A tryptophan sits on a helix of the target, a NIPSNAP family protein from Serratia ficaria, in a site spanning helices, strands and loops. The binder is a nanobody of 125 residues whose starting design has no reliable modelled pose. All structures and outcomes here come from computational predictions assessed at the interface, not from measurements.

Target sequence: MSRVIEVLQYTLKPGSGAAFHDIMKNQSVPLHQKSGVNILRFGNSLHDPDSYYLVRSFLNSSEMESQLAQFYADACWREGPRGAIINMISESHRVVILGDSLT

Starting nanobody: EVQLVESGGGLVQPGGSLRLSCAASGFTSKKYSTAWFRQAPGKEREGVSGIHNIFRETYYADSVKGRFTISSDNAKNTVYLQMNSLRPEDTAVYYCARVVDTVTKSLDPSEYDYWGKGTLVTVSS

Predicted complex (target, then binder):
């Protein structure tokens, strides 16, 4: 079965793109890796550093919901980067697609 | 201008189920938390469940965990509360509430700025 790909776009507070990326690189991405959540790509958009993308891959929709629920409930996330990340995000958009759509 | 409208309340027997809806209109904020509260006669208003739109994190009062499920439909600007295994002590007026331009995981009613008029849920044999 084709994998499921979650594509997120975050609109960040003006001027926060570099700080947000530092938190993603140094805190959030390592926590994803520790939790077994597969990040395919992440970063600031080339056209606007305050527009940020995060692309995550999952075996299927059931695993996506389970892994994400577990990740966001974890104390390392809640007591780590969560507060700073939420504070910098003004808007979030989500699209979920089949992995075959990228090939 | 801004409005929250609850619906889906009614009379149900113990062990039954109901699904409440909270339709939001007039809100322009892109970052917010929405929560359900309830108030039984002679009691203080208490938090039931909440959700915020950034990570769609959900939170529940201990008394409803495992029985109630909160969810959202962003396209319809609506938050739902699925109530299963209902008990007589769940009888109350259920209110939808929202705080904008921030998010919270608190079920403290003082943290919410906008309120609906409520919908009555009666669990009785």
């Amino acid at each position: 079965m084709s994998r499921v790909i979650e594509v997120l776009q975050y609109t960040l507070k003006p001027g926060s793109g570099a700080a947000f990326h530092d938190i993603m690189k140094n805190q959030s991405v390592p926590l994803h890796q520790k939790s077994g959540v597969n990040i395919l790509r992440f970063g600031n958009s080339l056209h606007d550093p305050d527009s940020y993308y995060l692309v995550r891959s999952f075996l299927n929709s059931s695993e996506m919901e389970s892994q994400l629920a577990q990740f966001y409930a974890d104390a390392c996330w809640r007591e780590g980067p969560r507060g700073a990340i939420i504070n910098m995000i003004s808007e979030s958009h989500r699209v979920v697609i089949l992995g075959d759509s990228l090939t | 201008e801004v409005q929250l409208v609850e619906s889906g309340g009614g009379l149900v027997q113990p062990g039954g189920s109901l699904r409440l809806s909270c339709a939001a209109s007039g809100f322009t904020s892109k970052k917010y938390s929405t929560a359900w509260f309830r108030q039984a006669p002679g009691k203080e208003r208490e938090g039931v469940s909440g959700i915020h739109n950034i990570f769609r994190e959900t939170y529940y009062a201990d008394s409803v965990k495992g029985r109630f499920t909160i969810s959202s439909d962003n396209a319809k600007n609506t938050v739902y509360l699925q109530m299963n295994s209902l008990r007589p002590e769940d009888t109350a007026v259920y209110y939808c509430a929202r705080v904008v331009d921030t998010v919270t995981k608190s079920l403290d009613p003082s943290e919410y700025d906008y309120w609906g008029k409520g919908t009555l849920v009666t669990v009785s044999s």

Numbering is sequential along each chain, without an antibody scheme. Each trial alters the baseline, the best nanobody so far.

## Trial 1: positions 55 and 57

What comes of tyrosine in place of Phe55 and tryptophan in place of Glu57, in the binder's CDR2 loop? Predicted binding is reduced. Neither design settles into a dependable pose, so contacts cannot say why.

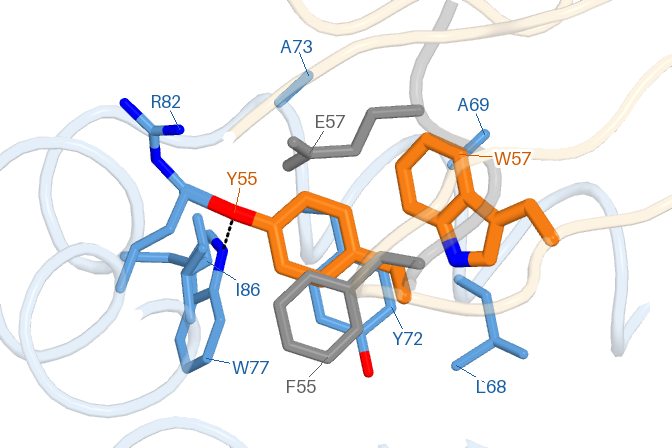
Tyr55 and Trp57 near the target's Tyr72, Trp77 and Arg82, with old side chains gray, new ones orange and target residues blue. Each close-up shows one of several predicted models, with close polar atoms joined by dashes; the text follows the consensus of the predictions, so the two can differ.

## Trial 2: position 54

How does valine in place of Ile54 fare in CDR2? It gives a poorer predicted binder. The side chain stays hydrophobic but shrinks, and the pose remains too uncertain to offer an explanation.

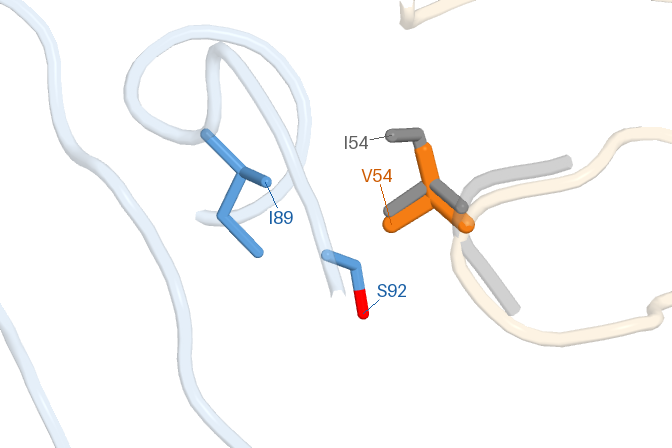
Valine in place of Ile54, with the target's Ile89 and Ser92.

## Trial 3: positions 55 and 56

What about methionine in place of Phe55 and tryptophan in place of Arg56? The modelled interface improves greatly, and this becomes the baseline.

A confident pose appears. Flexible, nonpolar Met55 nestles against a hydrophobic patch of the target's Tyr72, Trp77, Ile85 and Ile86. Trp56 lies against the target's Leu8, Ser92, His93 and Arg94. Neither replacement can be credited alone.

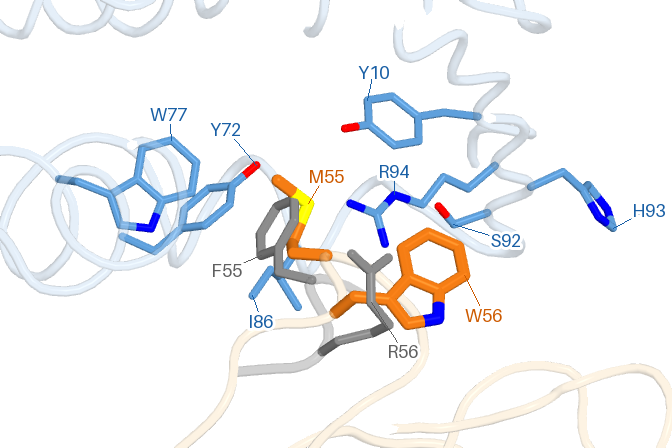
Met55 and Trp56 among the target's Tyr72, Trp77, Ile86 and Arg94.

## Trial 4: positions 30 and 31

In CDR1, what follows from threonine in place of Lys30 and serine in place of Lys31? Predicted binding is sharply reduced.

In the baseline, Lys30 rests against the target's Glu91, and Lys31 hydrogen-bonds to the backbone of its Ile86 and Ile89. The variant has no reliable pose, perhaps because short side chains cannot reach these partners.

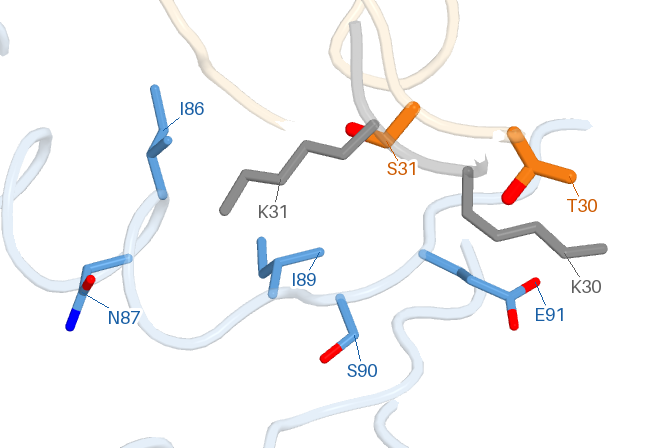
Thr30 and Ser31 laid onto the earlier pose, near the target's Ile86, Ile89 and Glu91.

## Trial 5: position 57

What does tyrosine in place of Glu57 do? The modelled interface deteriorates.

Glu57 forms a salt bridge with the target's Arg82, hydrogen-bonds to its Trp77 and touches its Tyr72. Tyrosine keeps only the Tyr72 contact. Losing the charge pair probably outweighs the hydrogen bond that Trp56 gains to the target's Ser92.

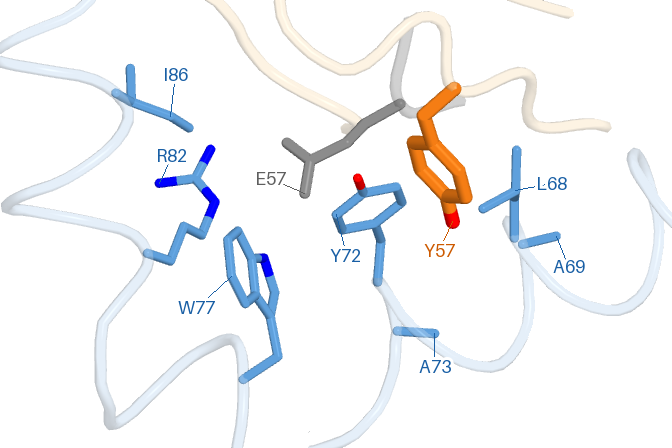
Tyrosine in place of Glu57, with the target's Tyr72, Trp77 and Arg82.

## Trial 6: position 53

What happens with aspartate in place of Asn53, in CDR2? The result is a far poorer predicted binder, without a dependable pose. Asn53 only grazes the target's Ser92, so its contacts do not explain the loss. The added negative charge may disturb the loop.

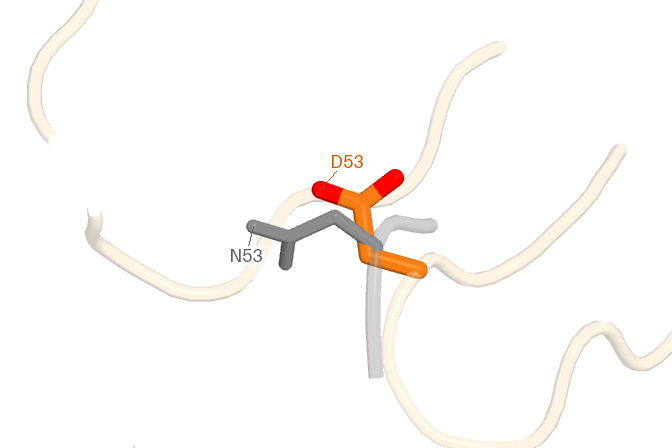
Aspartate in place of Asn53, with no target residue close enough to draw.

## Trial 7: position 105

Turning to CDR3, how does leucine in place of Lys105 fare? Predicted binding is improved, and leucine enters the baseline.

Lys105 holds a positive charge near the target's positive Arg78. Leucine merely brushes that arginine and Arg82, so relief of repulsion is the likely benefit. The binder's Val103 also gains a backbone hydrogen bond to the target's Arg82, and Lys31 bonds to the backbone of the target's Asn87.

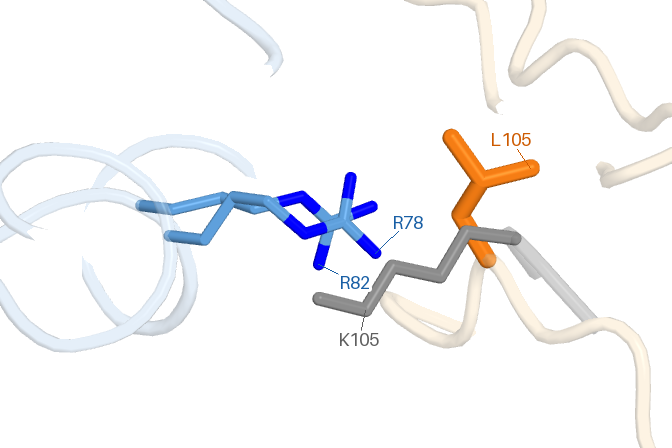
Leucine in place of Lys105, beside the target's Arg78 and Arg82.

## Trial 8: positions 55 and 57

What results from phenylalanine in place of Met55 and aspartate in place of Glu57? The modelled interface improves, and both are carried forward.

Phe55 keeps the target's Tyr72, Trp77 and Ile85 as partners and trades Tyr10, which Met55 touches in the baseline, for Ile86. Its ring plausibly suits these nonpolar neighbours. The shorter Asp57 gives up the target's Tyr72 and Trp77 but preserves the salt bridge to Arg82.

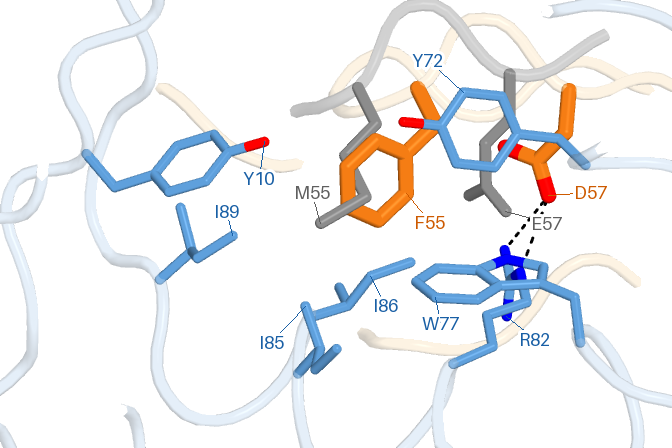
Phe55 and Asp57 with the target's Tyr72, Trp77, Arg82 and Ile86.

## Trial 9: positions 33 and 57

And alanine in place of Ser33, in CDR1, with glutamate in place of Asp57? Predicted binding is essentially unchanged, so the baseline stays.

Neither residue at position 33 steadily touches the target. Glutamate again reaches the target's Tyr72 and Trp77, to no evident benefit, and either acid pairs with its Arg82.

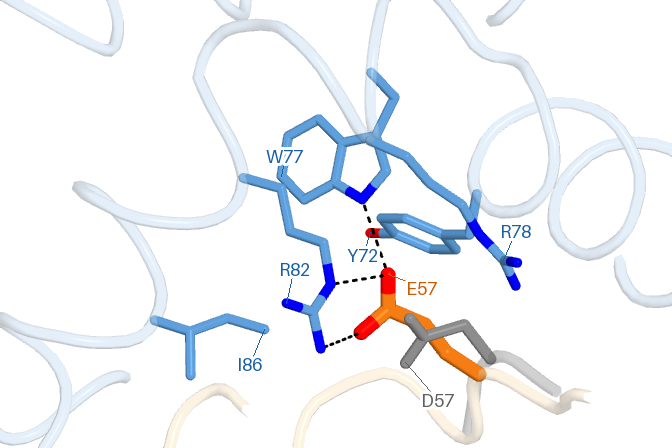
Glutamate in place of Asp57, near the target's Tyr72, Trp77 and Arg82.

## Trial 10: positions 57 and 113

What if glutamate in place of Asp57 comes with threonine in place of Asp113, in CDR3? The modelled interface holds about level, and neither is kept. Position 113 has no lasting target contact either way, while the salt bridge to the target's Arg82 persists.

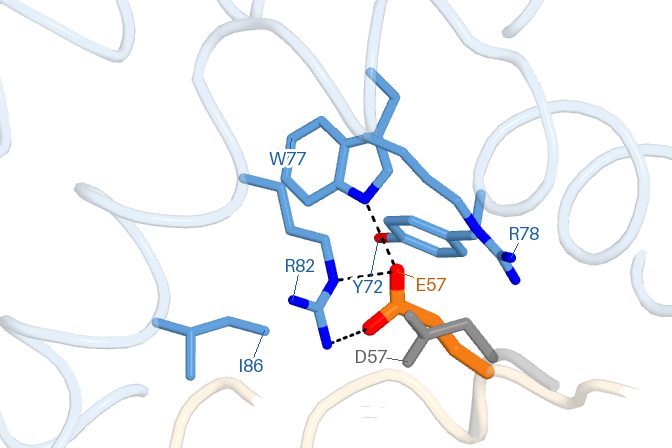
Glutamate in place of Asp57, with the target's Trp77, Arg78 and Arg82.

## Trial 11: position 57

What does glutamate in place of Asp57 do alone? It makes an equally good predicted binder, more or less, and aspartate stays.

The shared salt bridge to the target's Arg82 seems to matter more than glutamate's extra contacts. This comparison also points to Phe55 as the source of the gain in trial 8.

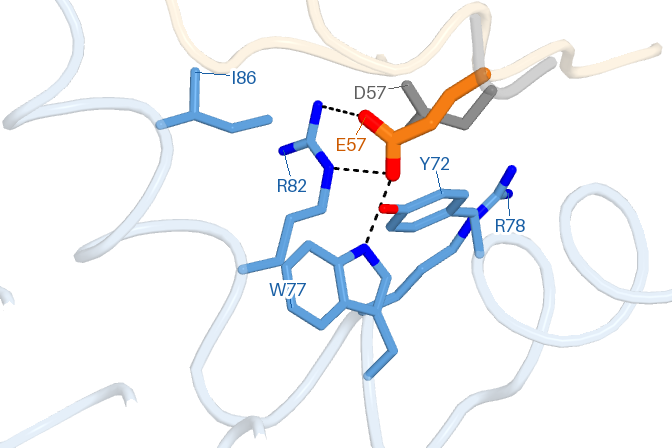
Glutamate in place of Asp57, beside the target's Tyr72, Arg82 and Ile86.

## Trial 12: position 53

How does serine in place of Asn53 fare? Predicted binding barely moves, and the baseline stands. Neither residue keeps steady contact with the target. Since a small neutral side chain is tolerated, aspartate's charge looks the likelier problem in trial 6.

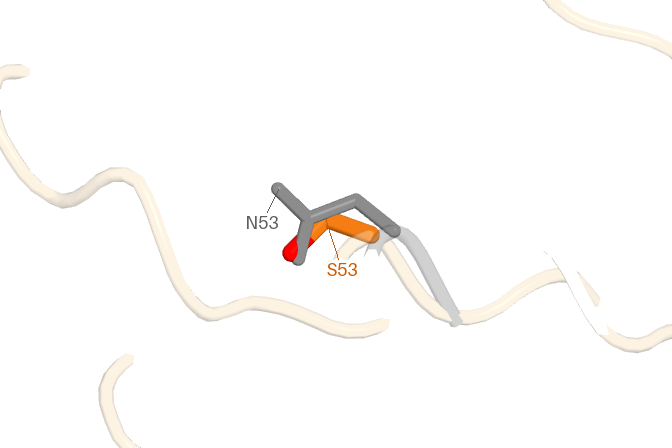
Serine in place of Asn53, with no target residue near enough to show.

## Trial 13: positions 57 and 103

What comes of glutamate in place of Asp57 with threonine in place of Val103? Predicted binding is about the same, and neither is adopted.

Threonine loses valine's packing against the target's Gly83 and Asn87 but still touches Ile86. The hydrogen bond to the target's Arg82 comes from the binder's backbone and survives, which may explain the tolerance. Glu57 keeps the salt bridge.

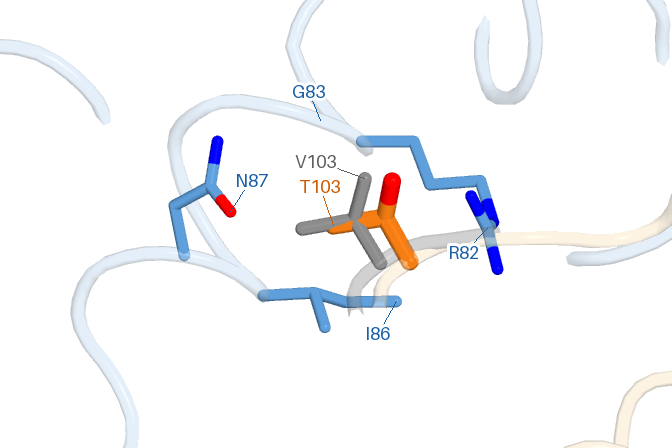
Threonine in place of Val103, with the target's Arg82, Gly83, Ile86 and Asn87.

## Trial 14: positions 30 and 57

What about phenylalanine in place of Lys30 and serine in place of Asp57? The modelled interface deteriorates badly.

Phe30 spreads over the target's Ile89, Ser90, Glu91 and Ser92, but offers the glutamate no positive charge. Ser57 holds the target's Arg82 by a hydrogen bond instead of a salt bridge. Either lost charge could be responsible, and broader packing does not appear to compensate.

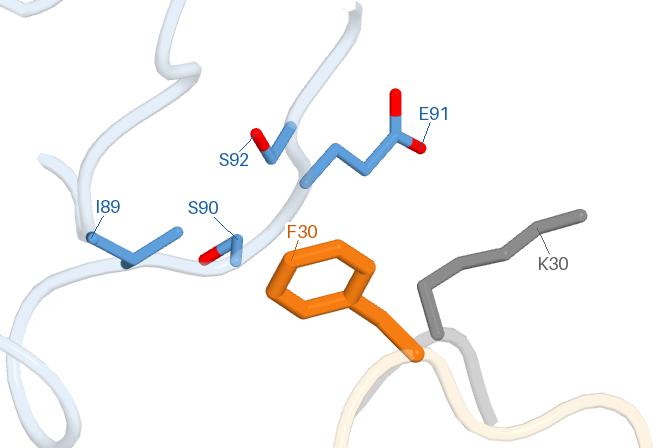
Phenylalanine in place of Lys30, with the target's Ile89, Ser90, Glu91 and Ser92.

## Trial 15: positions 31 and 52

What happens with methionine in place of Lys31 and, in CDR2, tryptophan in place of His52? The pair is predicted to impair binding severely, and the pose becomes unreliable.

Although close to the target's like-charged Lys13, Lys31 hydrogen-bonds to the target backbone at Ile86, Asn87 and Ile89, which methionine's side chain cannot mimic. His52 rests on the target's Ile86, where tryptophan may be too bulky. The two effects cannot be separated.

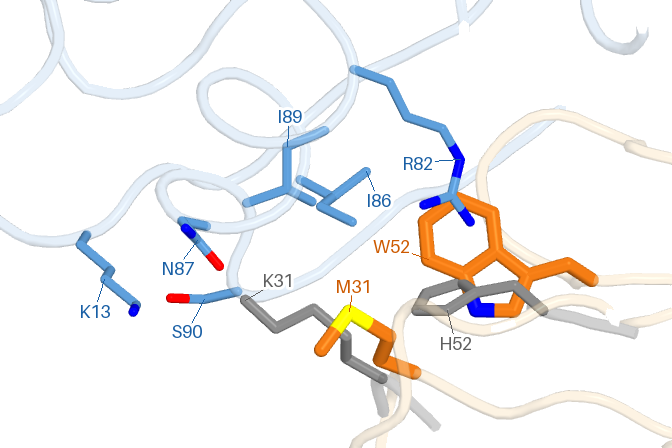
Met31 and Trp52 near the target's Lys13, Ile86, Asn87 and Ile89.

## Trial 16: positions 57 and 105

How does glutamate in place of Asp57 combine with arginine in place of Leu105? Predicted binding is reduced.

Glutamate alone is neutral in effect and still pairs with the target's Arg82, so suspicion falls on Arg105. It makes more contact than leucine but brings positive charge against the target's Arg78 and Arg82, echoing the original lysine.

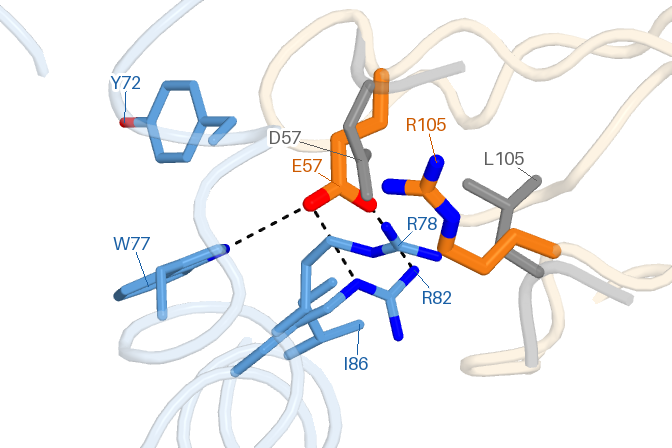
Glu57 and Arg105 with the target's Trp77, Arg78 and Arg82.

## Trial 17: positions 55 and 56

What follows from leucine in place of Phe55 and arginine in place of Trp56? This is a better predicted binder and becomes the baseline.

Leu55 stays in the target's hydrophobic patch, touching Tyr72, Trp77 and Ile86 and exchanging Ile85 for Tyr10. Arg56, like tryptophan, lies against the target's Arg94, despite their like charges. The binder's Asp57 and Tyr59 gain contact with the target's Tyr72 and Arg78, respectively. A better fit is plausible, but neither replacement is isolated.

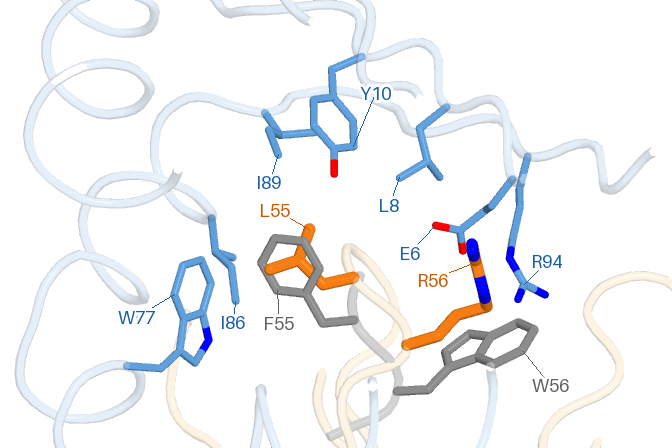
Leu55 and Arg56 with the target's Tyr10, Trp77, Ile86 and Arg94.

## Trial 18: positions 54 and 55

What results from serine in place of Ile54 and arginine in place of Leu55? The modelled interface deteriorates drastically, leaving no trustworthy pose.

In the baseline, Ile54 leans on the target's Ile86 and Ile89, while Leu55 occupies the patch around its Trp77. A small polar residue and a charged one probably both suit this greasy surface poorly.

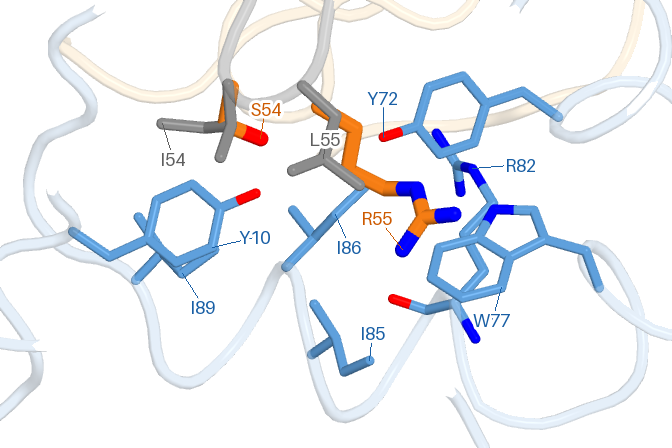
Ser54 and Arg55 laid onto the earlier pose, near the target's Tyr72, Trp77, Ile86 and Ile89.

## What the target wants

The best design overall comes from trial 17 and is a far better predicted binder than the start. Its net replacements are leucine in place of Phe55, aspartate in place of Glu57 and leucine in place of Lys105.

Final nanobody: EVQLVESGGGLVQPGGSLRLSCAASGFTSKKYSTAWFRQAPGKEREGVSGIHNILRDTYYADSVKGRFTISSDNAKNTVYLQMNSLRPEDTAVYYCARVVDTVTLSLDPSEYDYWGKGTLVTVSS

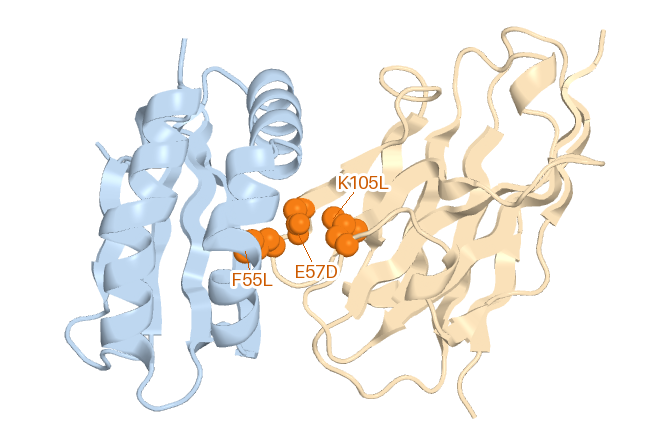
The final complex, with the target pale blue, the binder pale orange and side chains that differ from the start as orange spheres.

The predictions favor a hydrophobic core in CDR2: isoleucine at 54 against the target's Ile86 and Ile89, and a nonpolar residue at 55 against its Tyr10, Tyr72, Trp77 and Ile86. Leucine does best there, tested together with Arg56. Position 57 wants either acid to pair with the target's Arg82.

In CDR1, the models favor keeping Lys30, which ends in a salt bridge with the target's Glu91, and Lys31, which bonds to the target backbone, though neither is tested alone. In CDR3, valine or threonine serves at 103, whose backbone bonds to the target's Arg82, and uncharged leucine suits 105.

The predictions argue against positive charge at 105, aspartate at 53 and loss of the acid at 57. With less certainty, they also disfavor extra bulk at 52 and small or charged side chains at 54 and 55.